# Fitting a minibinder to a putative arsenate reductase

A surface that mixes greasy side chains with carboxylates, amides and exposed backbone poses an awkward chemical problem: a binder has to cover the nonpolar parts without stripping water from polar groups that it cannot pair. The site considered here, on a putative arsenate reductase (glutaredoxin) from Bacteroidota, spreads such a mixture across helices and the loop between them.

The target sequence is: MIKIYHNKLCSKSCAALDLLMSKHVEFNIQEYINDVPSKDEMKNLLAILKMKPLQLIRHHETIFQENFKDLILTDNEWIDVMLQHPILIERPIVVKNGQAVIGRPIENIMKLLQEF

The starting design is a helical minibinder of 70 residues: SEFEKILKEFKKDSKNYKKHVKQLAKLAKGGSPAVQKIAKKALKYAKQGNKGKVAIAFVELKKVLKRESQ

All structures and binding effects described here come from a structure prediction model, and none from experiment.

At the start, helix 4 of the binder lays Ala55, Ile56 and Val59 against the target's Phe68, while Phe10 on helix 1 meets the target's Leu71. Each round mutates the best design so far, called the parent, and is compared with it.

## Round 1: I56V

With I56V, in helix 4, predicted binding is weaker. The binder's Ile56 rests against the target's Phe68, Asp80, Val81 and Gln84. Valine, one carbon smaller, no longer reaches Asp80, and the backbone hydrogen bond from binder Gly52 to target Glu77 also disappears. In this parent, the extra carbon may help seat the helix, and isoleucine stays.

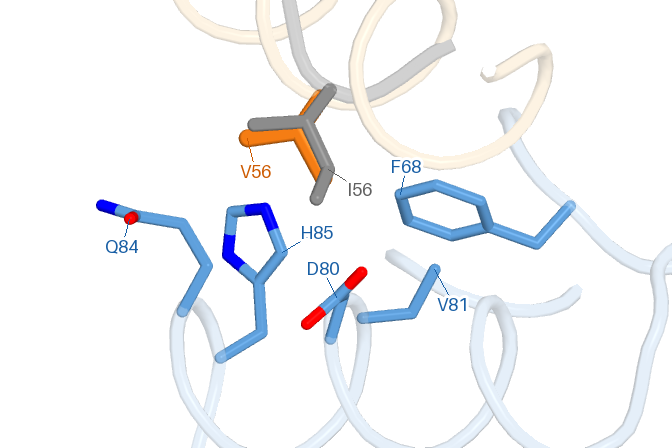
I56V beside target Phe68, Asp80, Val81, Gln84 and His85, with the old side chain in gray, the new one in orange and target residues in blue. These views use one predicted model apiece and draw its polar contacts as dashes; the text goes by what most predictions agree on, which may be fewer bonds.

## Round 2: K8R, K51A and I56V

The combination of K8R, K51A and I56V comes out behind in the prediction. Position 8, on helix 1, has no lasting contact either way. On helix 4, Ala51 keeps the backbone hydrogen bond to target Glu77 but gives up lysine's hold on target Ile72 and Leu73, while Val56 misses target Phe68 and Asp80.

The binder's Gly52 also loses its bond to Glu77, although its Ser14 and Lys15 now meet the target's loop. The mutations cannot be judged separately here, and none is kept.

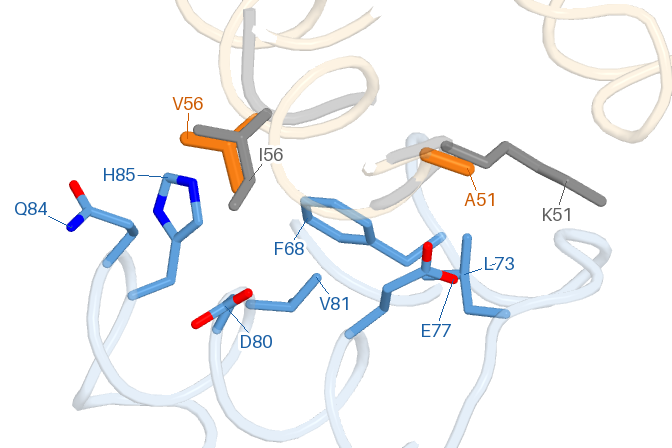
I56V and K51A with target Phe68, Leu73, Glu77, Asp80, Val81, Gln84 and His85.

## Round 3: G52S, K53S and V59I

Together, G52S, K53S and V59I are expected to hurt badly. In the parent's helix 4, the Gly52 backbone bonds to target Glu77, Lys53 grazes target Asp80, and Val59 lies on target Asn67 and Phe68. The variant cannot be placed reliably on the target and is dropped. Added bulk at 52 or 59 could crowd the interface, but no single cause can be identified.

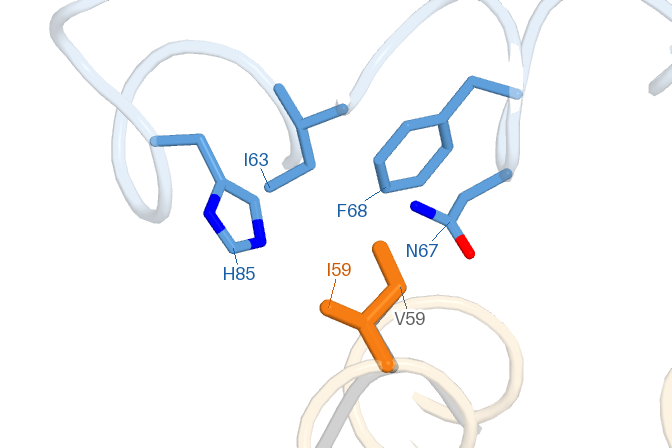
V59I near target Ile63, Asn67, Phe68 and His85.

## Round 4: K53L

K53L makes predicted binding much weaker. The binder's Lys53 only brushes target Asp80, yet with leucine no dependable complex emerges. Losing a positive charge near an acid might matter in this parent, though so slight a contact hardly explains so large an effect. The parent is unchanged.

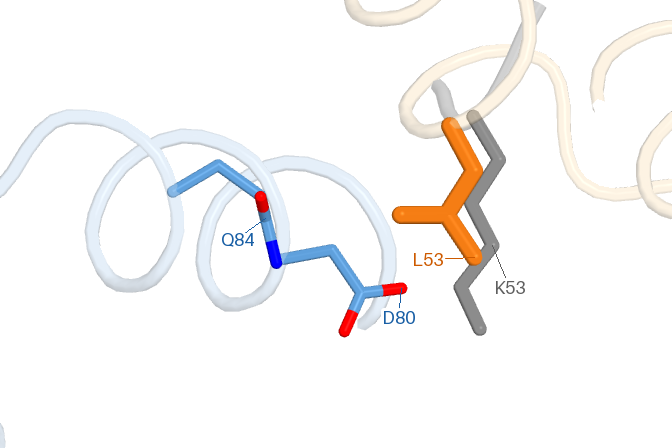
K53L opposite target Asp80 and Gln84.

## Round 5: K51S

The predicted effect of K51S is strongly negative. The binder's Lys51 stretches along target Leu73 and hydrogen-bonds to the backbone of target Ile72. Serine is too short to do either, and the binding mode becomes uncertain. Alanine is also short and still gave a defined complex in round 2, so serine's polarity or lower helix propensity may contribute. It is not kept.

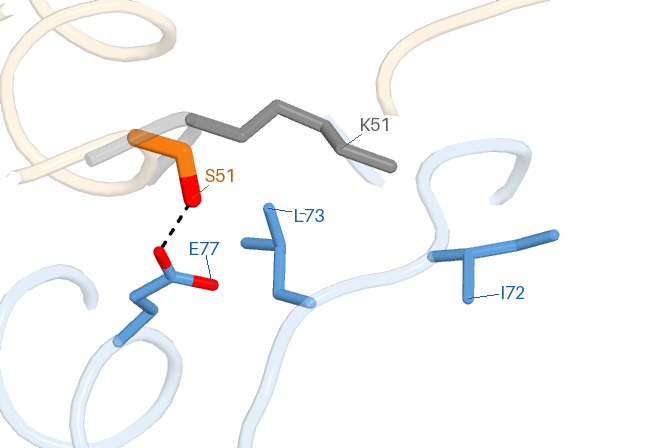
K51S beside target Ile72, Leu73 and Glu77.

## Round 6: S14Y, G49E and K51Y

A variant carrying S14Y, G49E and K51Y is predicted to bind far more weakly. In the parent, the loop residues Ser14 and Gly49 lie just within reach of target Leu71 and Glu77, respectively. The mutations bring bulky rings toward the target's loop, put an acid near Glu77 and remove the Lys51 side chain. Any of these could be responsible, but there is no trustworthy complex to inspect, and all are discarded.

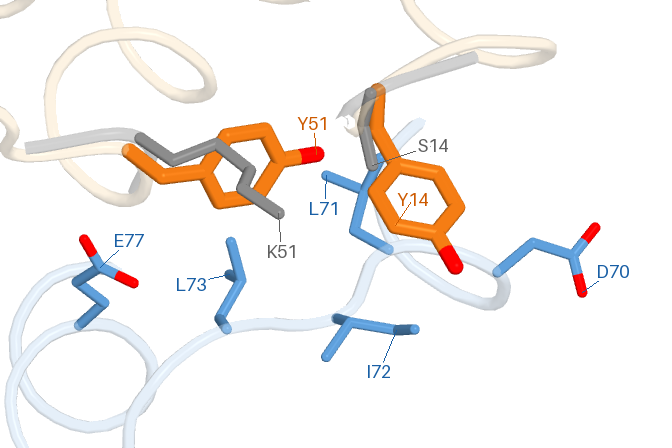
K51Y and S14Y, with the variant laid onto the parent's pose, near target Asp70, Leu71, Ile72, Leu73 and Glu77.

## Round 7: A55W

A55W comes out far behind in the prediction. The methyl group of Ala55, on helix 4, sits directly against target Phe68, whereas the tryptophan variant finds no convincing placement. The helix probably approaches too closely here to leave room for an indole ring, and alanine stays.

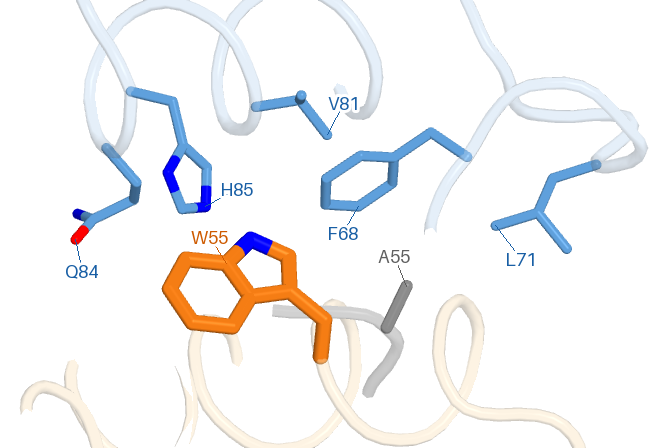
A55W among target Phe68, Leu71, Val81, Gln84 and His85.

## Round 8: L7I, K15R and K51A

With L7I, K15R and K51A, predicted binding is stronger, and this variant becomes the parent. Position 7, on helix 1, has no persistent contact before or after. In the loop that follows, Arg15 lies against target Ile72, where lysine had no regular partner. Ala51 releases target Ile72 and Leu73 but keeps its backbone bond to Glu77, while binder Gly52 loses its own.

The binder's Ser14 now touches target Leu71 and hydrogen-bonds to the Ile72 backbone. The binder's loop thus seems to take over the job of Lys51, although this round cannot apportion the credit.

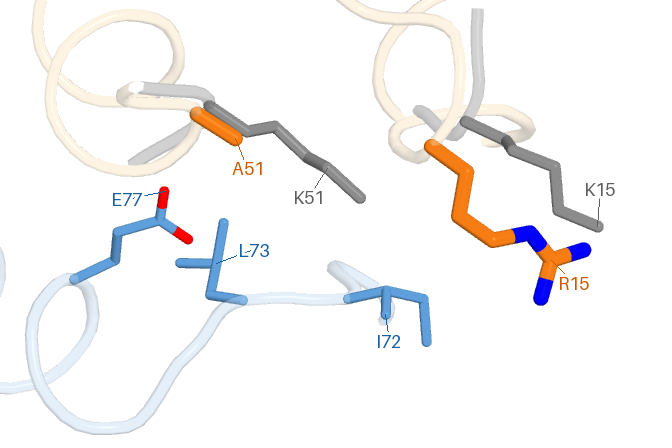
K51A and K15R around target Ile72, Leu73 and Glu77.

## Round 9: K53L

On the new parent, K53L is expected to help, and it is carried forward. Leu53 settles against target Asp80, which lysine only skimmed, and binder Ile56 shifts its contact from Asp80 to target Phe68. Farther off, binder Arg15 gains a hydrogen bond to the target's Ile72 backbone and a salt bridge with Glu77.

The same mutation was strongly disfavored in round 4. Perhaps the charge at 53 becomes dispensable once Arg15 is available to engage this acidic surface.

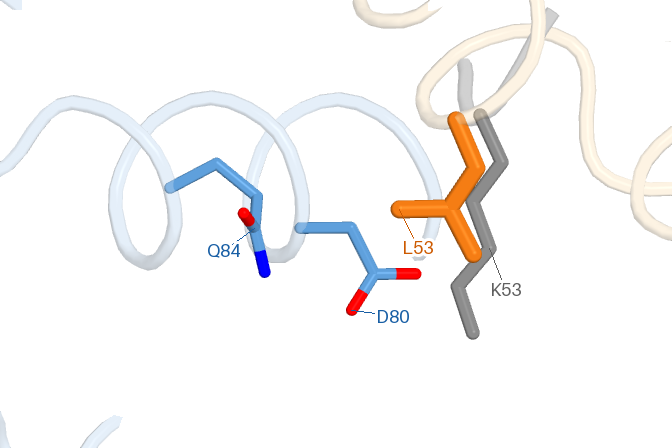
K53L next to target Asp80 and Gln84.

## Round 10: K62L

The K62L variant is predicted to bind much more weakly. Lys62, toward the end of helix 4, hydrogen-bonds to target Asn67. Leucine's side chain cannot pair with that amide, and the binder no longer has a well-defined position. This suggests that the polar contact, or the charge that comes with it, secures this end of the interface. Lysine is retained.

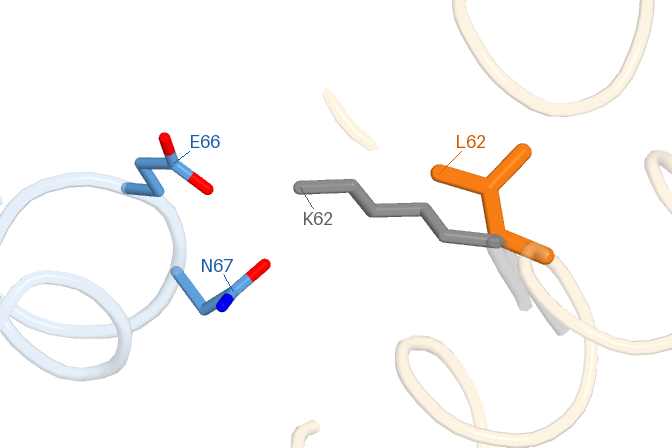
K62L near target Glu66 and Asn67.

## Round 11: F3Y, R15K and L24F

F3Y, R15K and L24F have a large negative predicted effect and are dropped. Neither Phe3 on helix 1 nor Leu24 on helix 2 steadily touches the target, whereas Arg15 engages target Ile72 and Glu77. Lysine keeps the charge but lacks the broad guanidinium group suited to bridging such partners. The variant's placement is unreliable, however, and disturbed packing within the binder is also possible.

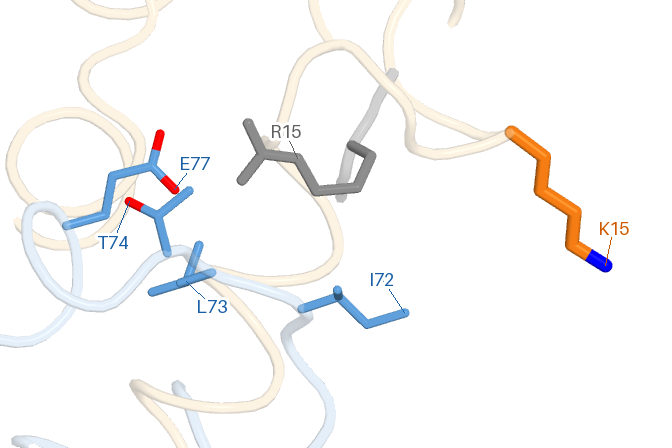
R15K, with the variant laid onto the parent's pose, beside target Ile72, Leu73, Thr74 and Glu77.

## Round 12: G49H, A51N and V59T

Predicted binding is far weaker with G49H, A51N and V59T. The first two enlarge small binder residues next to target Glu77. The third swaps a methyl for a hydroxyl where Val59 covers target Asn67 and Phe68, which could bury an unpaired polar group. No credible complex remains to distinguish these explanations, and the parent stands.

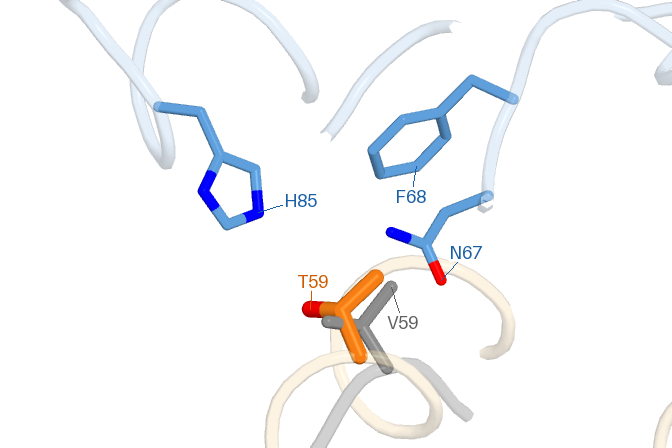
V59T facing target Asn67, Phe68 and His85.

## Round 13: K5R, E9R and L27A

K5R, E9R and L27A leave predicted binding about the same. Positions 5 and 9 on helix 1 and position 27 on helix 2 form no stable contact with the target in either design. Extra positive charge away from the interface brings no evident benefit in this combination, and the mutations are not adopted.

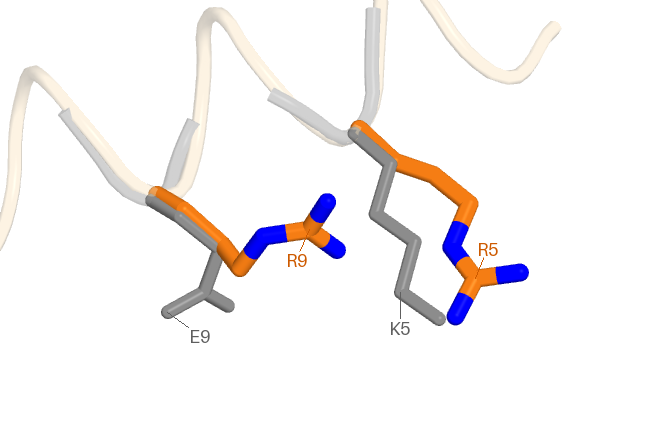
K5R and E9R, with no target residue close enough to be drawn.

## Round 14: F10Y

F10Y is expected to hurt severely. Both phenylalanine and tyrosine at this helix 1 position rest on target Leu71, so the contacts do not explain the result. The added hydroxyl may be costly to accommodate in nonpolar surroundings. Phe10 remains.

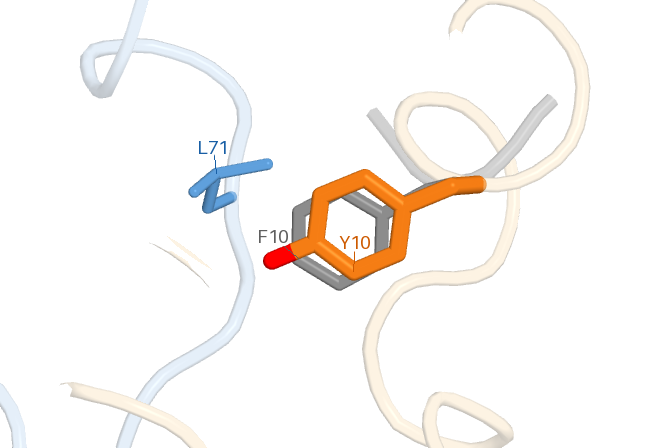
F10Y against target Leu71.

## Round 15: I56V

This time I56V comes out ahead in the prediction and joins the parent. Valine preserves isoleucine's contacts with target Phe68, Val81 and Gln84, and binder Leu53 now reaches Gln84 too.

In round 1, the same shortening cost a contact with target Asp80. Here Leu53 already covers that residue, and a smaller neighbor one helical turn away plausibly lets the leucine settle more fully.

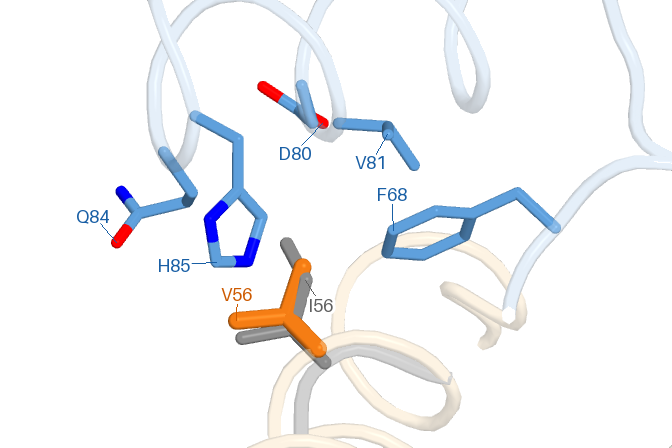
I56V among target Phe68, Asp80, Val81, Gln84 and His85.

## Round 16: F10D

With F10D, predicted binding is much weaker. Aspartate loses the ring's contact with target Leu71, and the neighboring binder Lys11 lets go of the target's Glu66 backbone, Asn67 and Leu71. A new contact between binder Val56 and target His85 does not compensate. Taken with the tyrosine result, this suggests a need for a wholly nonpolar side chain at 10, and phenylalanine is kept.

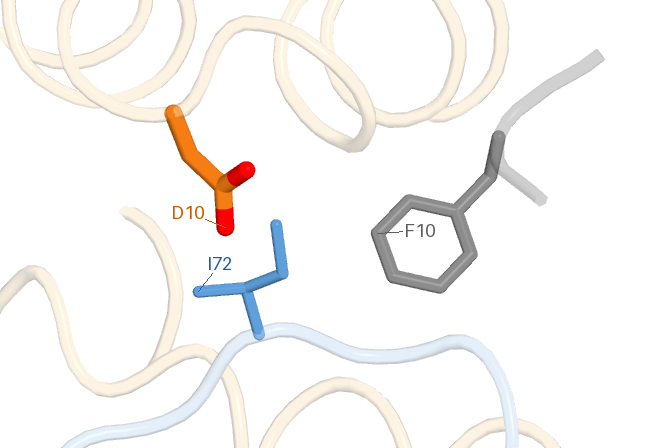
F10D near target Ile72, with the old binder laid onto the new pose.

## Round 17: S14I

The predicted effect of S14I is negative. In the binder's loop, Ser14 fits against target Leu71 and bonds to the Ile72 backbone, whereas isoleucine loses that bond and only grazes Leu71, Ile72 and Leu73. Binder Lys11 and Arg15 also lose packing, although Val56 picks up target His85 and Val59 target Ile63. A small hydroxyl-bearing residue appears to suit exposed backbone better than a branched hydrocarbon does, and serine stays.

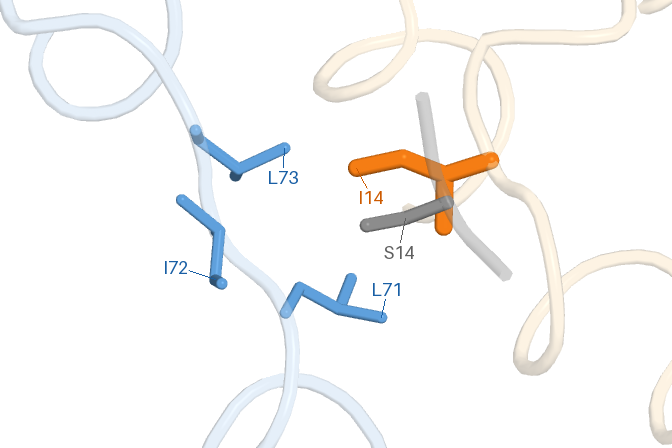
S14I along target Leu71, Ile72 and Leu73.

## Round 18: A51K

The reversion A51K is predicted to bind more weakly. Lysine recovers its hydrogen bond to the target's Ile72 backbone and its contact with Leu73. Meanwhile, binder Lys11 comes away from target Asn67 and Leu71, and binder Ser14 from Leu71.

This round isolates a predicted advantage for alanine in this parent, and alanine is retained. Lysine seems to compete with other binder residues for the target's loop, gaining contacts at their expense.

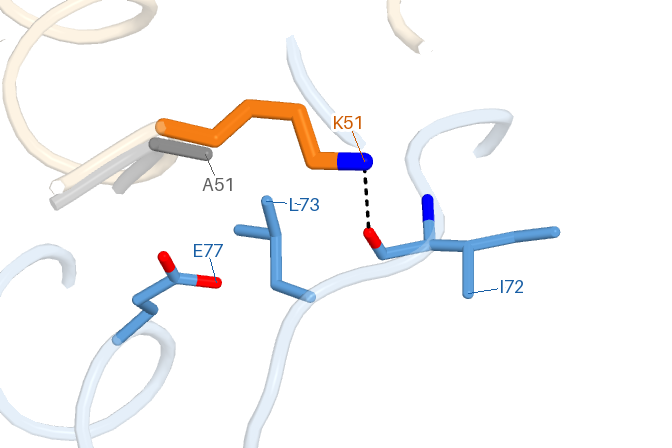
A51K beside target Ile72, Leu73 and Glu77.

## Round 19: V56H

V56H comes out roughly level in the prediction. Histidine gives up valine's contacts with target Phe68 and Val81, stays against Gln84, and hydrogen-bonds to Gln84 and His85. The polar gains apparently offset the lost nonpolar packing, as might happen at the border of a hydrophobic patch. The parent keeps valine.

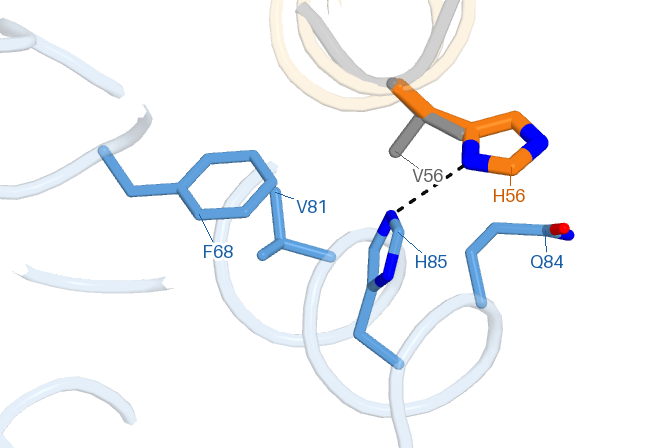
V56H among target Phe68, Val81, Gln84 and His85.

## The final design: L7I, K15R, K51A, K53L and I56V

The best design is the one from round 15. It is predicted to bind far more tightly than the starting design, and its interface is modelled with confidence.

Its sequence is: SEFEKIIKEFKKDSRNYKKHVKQLAKLAKGGSPAVQKIAKKALKYAKQGNAGLVAVAFVELKKVLKRESQ

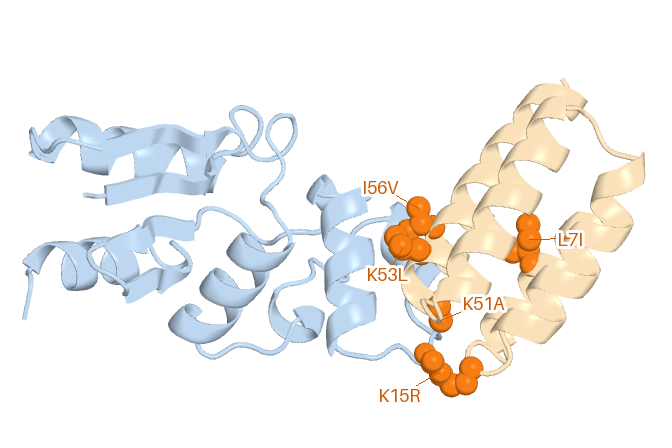
The whole final complex, with the target in pale blue, the binder in pale orange and the side chains that differ from the start as orange spheres.

## What this target wants from a binder

The predictions favor compact nonpolar side chains over the target's Phe68, supplied by binder Ala55, Val56 and Val59, although histidine does about as well at 56. Leu53 extends this face across target Asp80 and Gln84. Hydrogen bonds flank it, from binder Asn50 to target Asp80 and from binder Lys62 to target Asn67.

Along the target's loop, they favor binder Phe10 against Leu71, with binder Lys11 alongside, bonding to the target's Glu66 backbone. The binder's small, polar Ser14 and long Arg15 pair with the backbone of target Ile72, and the arginine also forms a salt bridge with target Glu77. Alanine at binder position 51 holds Glu77 through its backbone and appears to leave room for this arrangement.

On the binder, the predictions argue against tryptophan at 55, tyrosine or aspartate at 10, isoleucine at 14, serine at 51 and leucine at 62. Other preferences depend on context: Leu53 and Val56 are each disfavored in the starting design and favored later, once the binder's loop engages the target, so a mutation rejected on one parent can be worth testing on another.